# Side-chain substitutions in a nanobody against ribonuclease VapC

## The starting design

The target is ribonuclease VapC from Acidobacteriota, possibly a single domain of the protein, and the binder is a nanobody of 117 residues.

Target sequence: MNNNDVFLIDTSAWILVLRRDAPEKVKALVDQLLARDLAATTDVIFLELLAGSKTEKEFEELKQDLEAVLHFPIIQEFWIKAARLYFALRRKGITVPTIDVLIATIAIENGAGVVHADQHFDMLSQHTELKTRNLLQVV

Starting binder: QVQLQESGGGLVQPGGSLRLSCAASGSDFDIRRNGWYRQAPGKQRELVAAISDNGRTKYADSVKGRFTISRDNAKNTVYLQMNSLKPEDTAVYYCTAIPQQNAKLYWGQGTQVTVSS

The predicted pose of the binder on its target:
């Protein structure tokens, strides 16, 4: 991975690093991306992460953290591109959740990678130009 | 390819001000996010301030209230207004850009800021 690459931080990565027992190396990788302003987010990650919050305090802290990073808007053409990618994968017998396909599409169209803890993104990287960093392989 | 050129660095007394400028050239694509980083001798390079094309800003805690990042889209130029300078602000300051369709950090060559007491 290039030292200057921007990464879209998937919901699965956020969930992993916010656990009390998160491995130090995993937290450090995401913290370094945040500190170096190389982390990005998008609207569907906002939705998934905030909606999954357990407390008002967690909700507000996550909202504040996400508002500080680079934001990739979801433009109309990304929805169509995600649908087409999903369709093409299904014809090859590959099933990946539609939201993960959308997140991958957003990353690809912006030239960013995805940091994740969800093997579906590894599957996507095998069939697309998506660059990934799997946090489960850092530990 | 984006090329970035910083200017406005120099020697200043504690309590003084400087304004850094960073002009983007040789690029046809929009810049999504600009930043200023600094590196003091023997220290890691750190983010000072960032600004997105929608006006959102981010500042290091050590400079909040003293530094202001801004950009002029018509001139493809980003600024860092540095007020109330301290010896701890002495560093090489680098400007950066993240283009719209290539989310990759591009760097200027840096400009020296020295705050001498």
């Amino acid at each position: 991975m290039n030292n200057n690459d921007v990464f879209l931080i998937d919901t699965s990565a956020w969930i992993l690093v916010l656990r009390r027992d998160a491995p130090e190396k995993v937290k450090a990788l995401v913290d370094q991306l945040l500190a170096r302003d190389l982390a990005a987010t998008t609207d569907v990650i906002f939705l998934e992460l905030l909606a999954g919050s357990k407390t008002e305090k967690e909700f507000e802290e996550l909202k504040q953290d996400l508002e500080a990073v680079l934001h990739f808007p979801i433009i109309q053409e990304f929805w169509i591109k995600a649908a087409r990618l999903y369709f093409a994968l299904r014809r090859k017998g590959i099933t990946v959740p539609t939201i993960d396909v959308l997140i991958a599409t957003i990353a690809i169209e912006n030239g960013a990678g995805v940091v994740h803890a969800d093997q579906h993104f590894d599957m996507l990287s095998q069939h697309t130009e998506l660059k990934t960093r799997n946090l489960l392989q850092v530990v | 390819q984006v090329q970035l050129q910083e200017s406005g660095g120099g020697l200043v007394q504690p309590g003084g001000s400087l304004r850094l400028s960073c002009a983007a050239s040789g690029s046809d694509f929009d810049i999504r996010r600009n930043g200023w980083y600094r590196q003091a001798p023997g220290k890691q390079r750190e983010l000072v301030a960032a600004i997105s094309d929608n006006g959102r800003t981010k500042y290091a805690d050590s400079v909040k209230g003293r530094f202001t990042i801004s950009r002029d889209n018509a001139k493809n130029t980003v600024y860092l207004q540095m007020n109330s300078l301290k010896p701890e602000d002495t560093a090489v300051y680098y400007c950066t850009a993240i283009p719209q369709q290539n989310a990759k950090l591009y760097w200027g060559q840096g400009t020296q800021v020295t705050v001498s007491s």

Every structure and every verdict on binding here comes from computation, with nothing measured in the laboratory. Numbering is sequential along each chain and follows no antibody scheme.

The binder's CDR3 lies against a largely nonpolar patch formed by the target's V6, L38, L70 and F72, and its backbone hydrogen bonds to the target's N4, V6 and N110. From CDR1, R32 reaches the same patch. Nearby, the binder's R33 and K58 form salt bridges with the target's D37, while its framework residues Y37, L47 and W107 meet the target's R36, D37 and N4, respectively.

Each mutant is made from the running best, initially the starting design, and compared with it.

## A to V at position 103

The binder's A103, in CDR3, nestles against the target's V6, F72 and A112 and makes backbone hydrogen bonds with V6 and N110. With valine here, the mutant ranks worse and is set aside.

Valine touches V6, F72 and N110, but the backbone bonds disappear. Its branched side chain probably holds the loop too far from the target, a cost that a new salt bridge from the binder's R56 to the target's E67 does not offset.

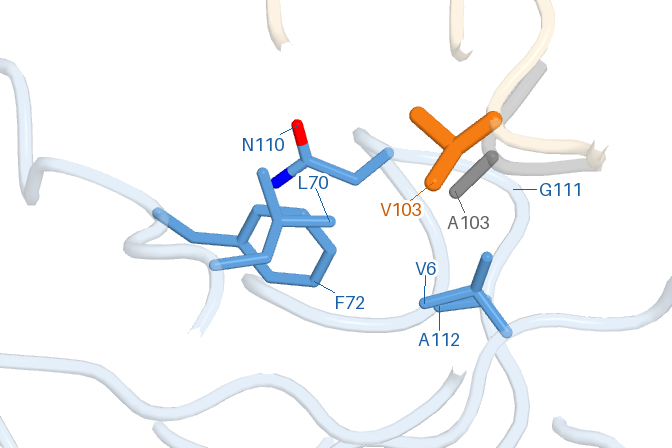
A to V at position 103 near V6, L70, F72, N110, G111 and A112, with the old side chain gray, the new one orange and target residues blue. Only one of the repeated predictions is pictured each time, with dashes for its possible hydrogen bonds; the text follows the consensus of the predictions, so the two can differ.

## Q to H at position 101

Q101 in CDR3 only grazes the target's E109, N110 and G111. Histidine is predicted to be helpful, and this mutant becomes the running best.

The ring grazes the same residues, while elsewhere the binder's K58 gains contact with the target's A68. A flat, less flexible side chain may suit this edge of the site, though the local contacts do not explain the gain.

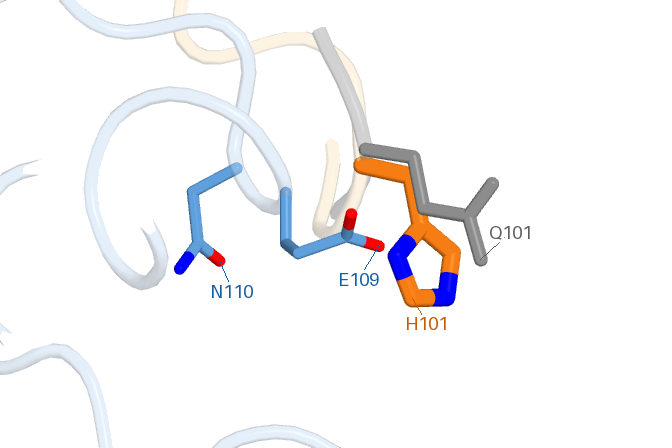
Q to H at position 101, beside the target's E109 and N110.

## K to L at position 104

The binder's K104, also in CDR3, rests against the target's N4. The leucine mutant ranks far worse and is dropped.

No reliable binding arrangement emerges, so there are no new contacts to interpret. One possibility is that a branched, uncharged side chain is poorly suited to the polar surroundings of the target's N4 and D5.

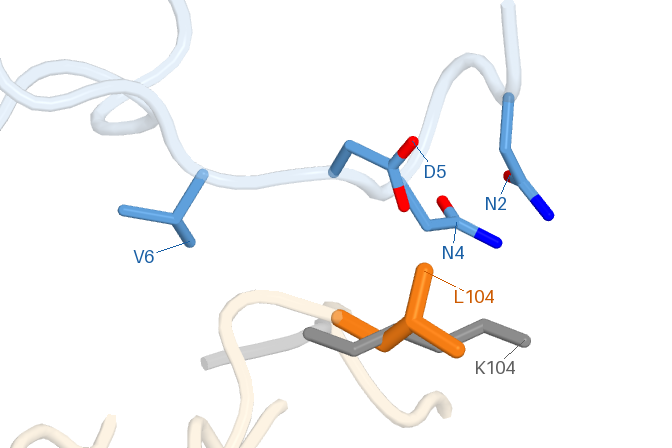
K to L at position 104, with the mutant overlaid on the earlier design's pose near the target's N2, N4, D5 and V6.

## A to G at position 103

Glycine removes the methyl group that the binder's A103 sets against the target's V6, F72 and A112. The substitution is expected to hurt, so alanine stays.

The backbone still bonds to V6 and N110, and now to G111, but the nonpolar contacts vanish. Elsewhere, the binder's K104 pairs with the target's D5 while approaching its like-charged K131, and the binder's K58 leaves the target's A68. Lost packing and a looser loop plausibly account for the decline.

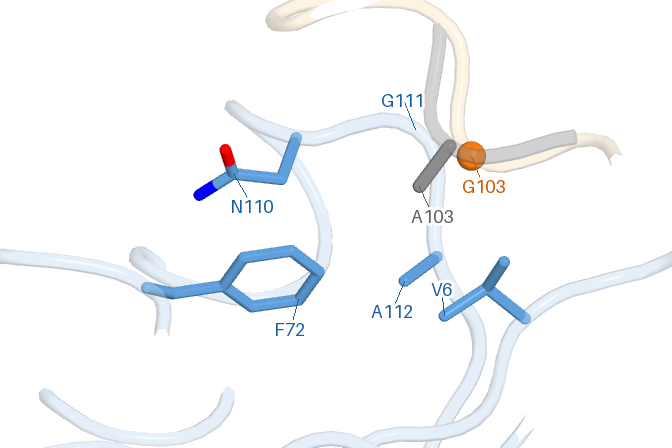
A to G at position 103, among the target's V6, F72, N110, G111 and A112.

## K to N at position 104

Here a shorter polar residue replaces the binder lysine that lies along the target's N4. The result is computed to be unfavorable, and lysine is kept.

Asparagine makes only faint contact with the target's N4, D5 and V6. Since leucine also falls short, the position seems to need lysine's reach, its positive charge near D5, or both.

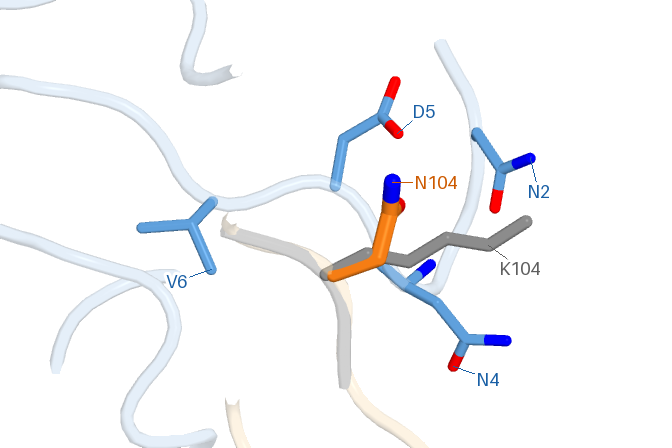
K to N at position 104, near the target's N2, N4, D5 and V6.

## I to Y at position 98

I98 in CDR3 makes hydrophobic contact with the target's V6 and L70. Tyrosine is predicted to be very harmful and is not carried forward.

It keeps those contacts and adds a hydrogen bond to the backbone of the target's D37. However, the binder's A103 loses its backbone bond to V6 and its contact with A112, and the binder's K58 separates from A68. The large ring likely displaces its neighbors, so one added bond can cost more than it brings.

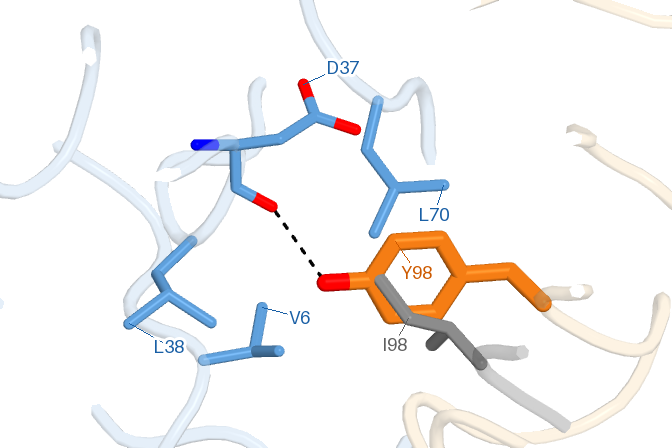
I to Y at position 98, with the target's V6, D37, L38 and L70.

## A to V at position 103, with H101 present

Valine again replaces the binder alanine that sits against the target's V6, F72 and A112 and bonds through its backbone to V6 and N110. On this background it ranks far worse, leaving the running best unchanged.

The complex cannot be modelled with confidence. This agrees with the earlier suggestion of crowding, although it gives no structural evidence of its own.

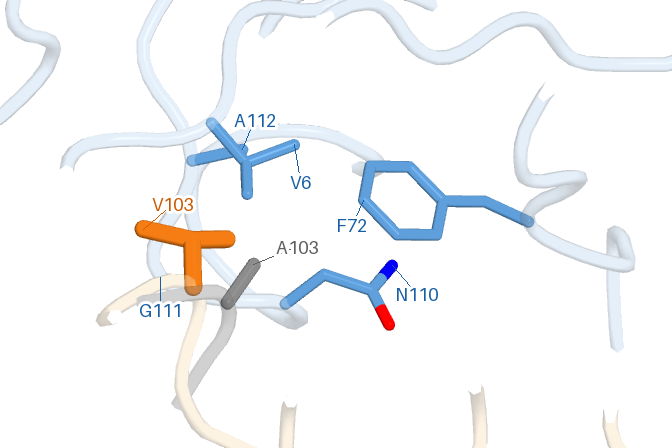
A to V at position 103, with the mutant overlaid on the earlier design's pose near the target's V6, F72, N110, G111 and A112.

## R to M at position 56

In the running best, R56 of CDR2 just brushes the target's E67. Methionine is predicted to be harmless but no improvement, so arginine remains.

Methionine lies against E67 without being able to pair with its charge. The binder apparently depends little on a positive charge at this position.

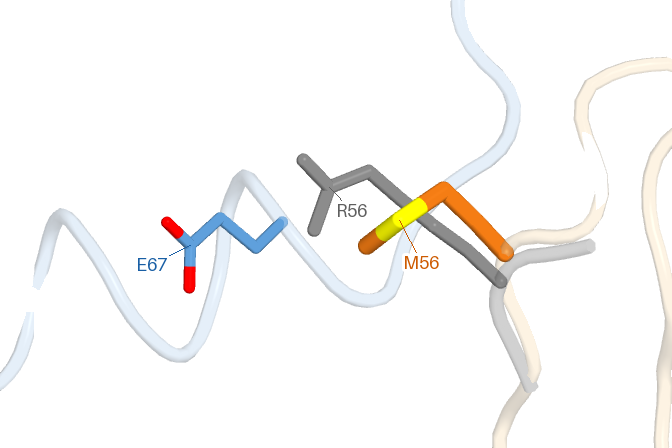
R to M at position 56, next to the target's E67.

## A to R at position 50

The binder's A50, in CDR2, has only slight contact with the target's D37. Placing arginine here is computed to be strongly unfavorable, and the mutant is discarded.

Arginine forms a salt bridge with D37 and a hydrogen bond to the backbone of the target's A68. Other gains include a bond from the binder's R32 to the target's H71 backbone and a salt bridge from its K104 to the target's D5. Yet the binder's L47 loses D37, and its K58 loses both the D37 salt bridge and its bond to the target's L34 backbone. The newcomer seems to compete for an acid that already has good partners.

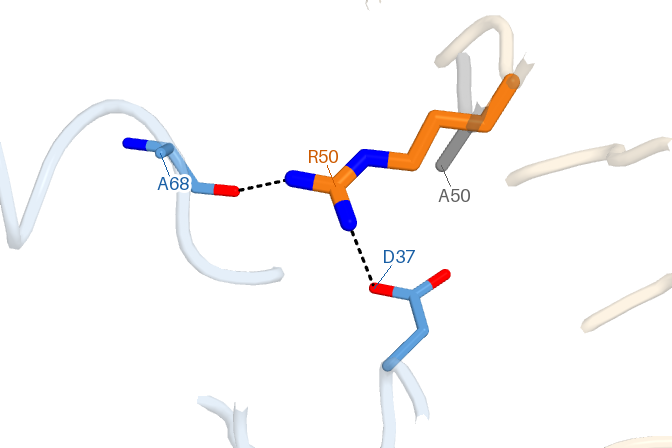
A to R at position 50, with the target's D37 and A68.

## A to T at position 103

Threonine puts a branched polar group where the binder's A103 meets the target's V6, F72 and A112. It is expected to hurt badly, and alanine is retained.

Threonine touches V6 and F72 and hydrogen bonds to the N110 backbone, but the original backbone-to-backbone bonds are gone. Together with valine and glycine, this suggests a space that a methyl group fills and a branched side chain overfills.

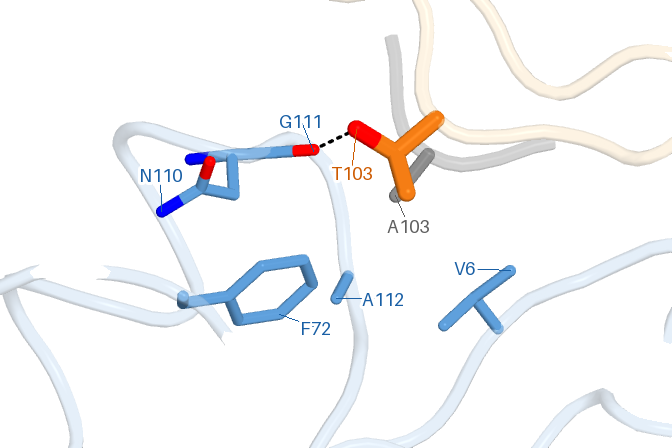
A to T at position 103, among the target's V6, F72, N110, G111 and A112.

## H to Y at position 101

The binder's H101 skims the target's E109, N110 and G111. With tyrosine the design ranks better, making this mutant the running best.

Tyrosine settles against N110, and the binder's neighboring N102 gains a backbone hydrogen bond with that same residue. The broader ring probably steadies this stretch of CDR3 against the target.

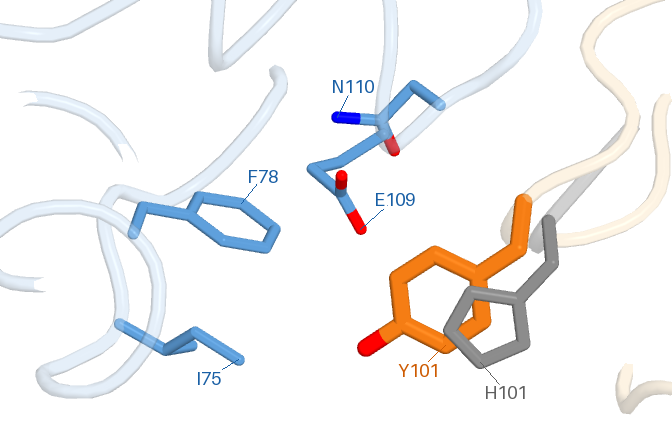
H to Y at position 101, near the target's I75, F78, E109 and N110.

## L to M at position 105

L105 in CDR3 contacts the target's N4 and L38 and shares a backbone hydrogen bond with N4. The methionine mutant ranks about the same, so leucine stays.

Methionine preserves these interactions and also reaches the target's D37. Either hydrophobic side chain appears adequate while the backbone bond holds.

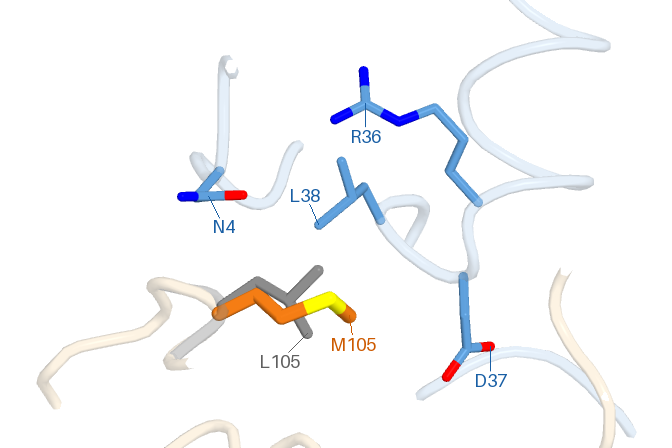
L to M at position 105, with the target's N4, R36, D37 and L38.

## Y to K at position 101

A flexible, charged chain replaces the binder tyrosine that leans on the target's N110. The substitution is predicted to be harmful, and tyrosine is kept.

Lysine only skirts the target's E109, N110 and G111, forming no salt bridge with E109, and the binder's N102 loses its backbone bond. A flat surface seems more useful here than a complementary charge.

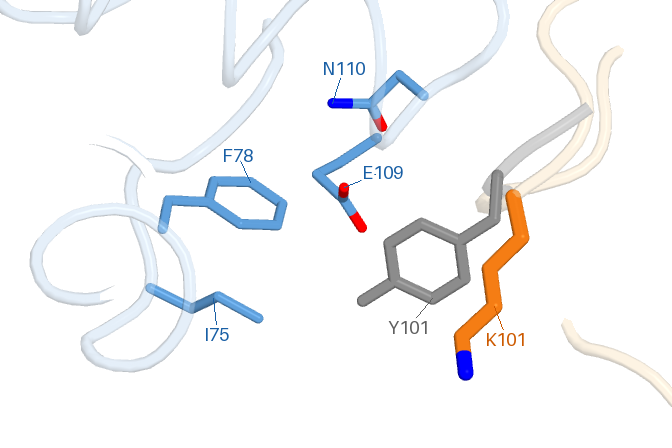
Y to K at position 101, near the target's I75, F78, E109 and N110.

## I to V at position 98

Valine shortens the binder side chain that touches the target's V6 and L70. The effect is computed to be neutral, and isoleucine remains.

The L70 contact survives while the V6 contact is lost. Set beside the tyrosine result, this suggests that a little empty space is easier to tolerate than extra bulk.

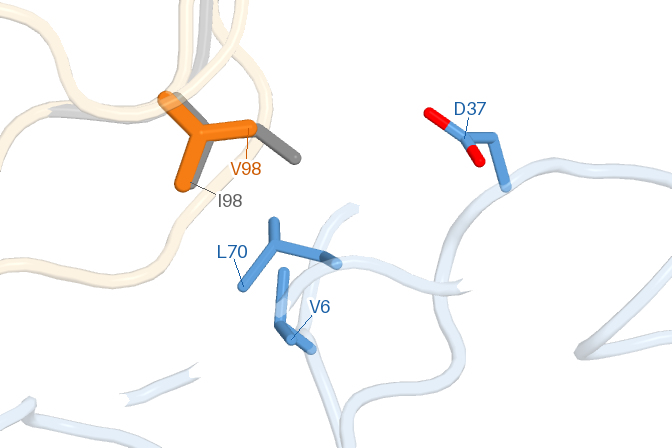
I to V at position 98, with the target's V6, D37 and L70.

## R to Q at position 32

The binder's R32 lies across the target's L70 and F72 and hydrogen bonds to N110. Glutamine is expected neither to help nor to hurt, so the running best keeps arginine.

Only the L70 contact remains. The contacts do not explain why so little changes, a reminder that a well-connected residue may still be replaceable.

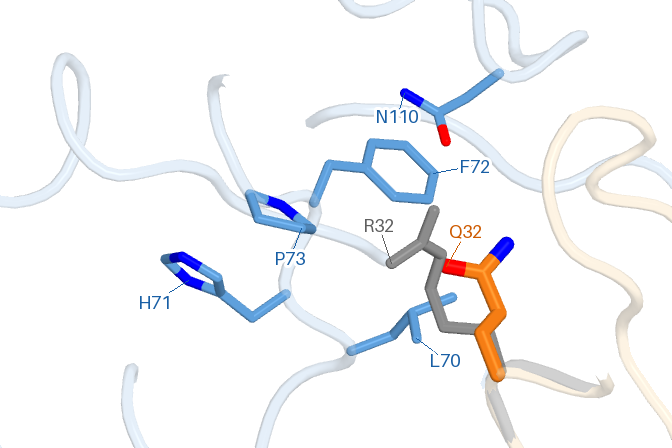
R to Q at position 32, near the target's L70, H71, F72, P73 and N110.

## Y to I at position 101

Isoleucine exchanges the binder's ring against the target's N110 for a branched aliphatic group. This mutant ranks far worse and is set aside.

It holds no steady contact with the target, and the binder's N102 again loses its backbone bond to N110. Hydrophobicity alone appears insufficient: across glutamine, histidine, tyrosine, lysine and isoleucine, the results point toward ring shape, with tyrosine the best fit.

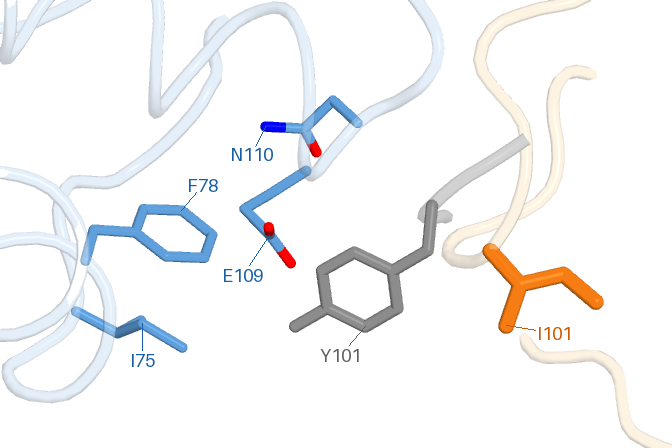
Y to I at position 101, near the target's I75, F78, E109 and N110.

## What this target wants from a binder

The best design overall differs from the start only by Q to Y at position 101, reached by way of histidine. It ranks far better than the start, and its interface is predicted with confidence.

Final binder: QVQLQESGGGLVQPGGSLRLSCAASGSDFDIRRNGWYRQAPGKQRELVAAISDNGRTKYADSVKGRFTISRDNAKNTVYLQMNSLKPEDTAVYYCTAIPQYNAKLYWGQGTQVTVSS

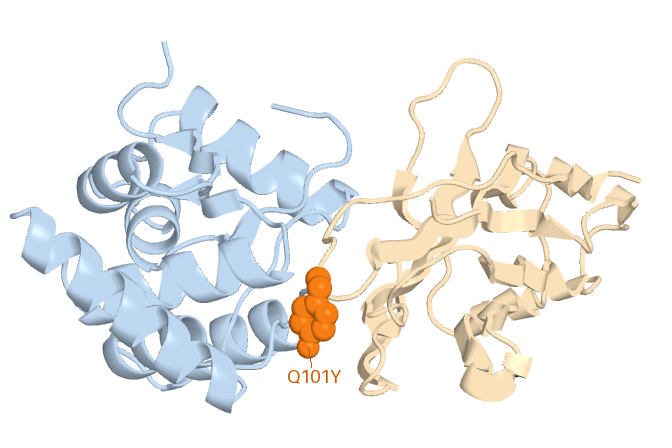
The whole final complex, with the target pale blue, the binder pale orange and the side chain that differs from the start as orange spheres.

The predictions favor a CDR3 whose backbone lies close to the target, with binder positions 102, 103 and 105 supplying hydrogen bonds to the target's N110, V6 and N4. They favor tyrosine at 101 against N110, alanine at 103 against V6 and F72, and lysine at 104 along N4. Moderate hydrophobic side chains suit the flanks: isoleucine or valine at 98, and leucine or methionine at 105.

Around the target's D37, the predictions favor keeping the binder's R33, K58 and L47, with a small residue at 50. Those three, like the binder's Y37 and W107, are never substituted, so their importance is inferred from contacts. Binder positions 32 and 56 tolerate the uncharged replacements tried.

The predictions disfavor branching or glycine at 103, a bulky ring at 98, leucine or asparagine at 104, lysine or isoleucine at 101, and arginine at 50. Above all, they argue against gaining a new contact at the expense of the CDR3 backbone bonds or the existing salt bridges to the target's D37.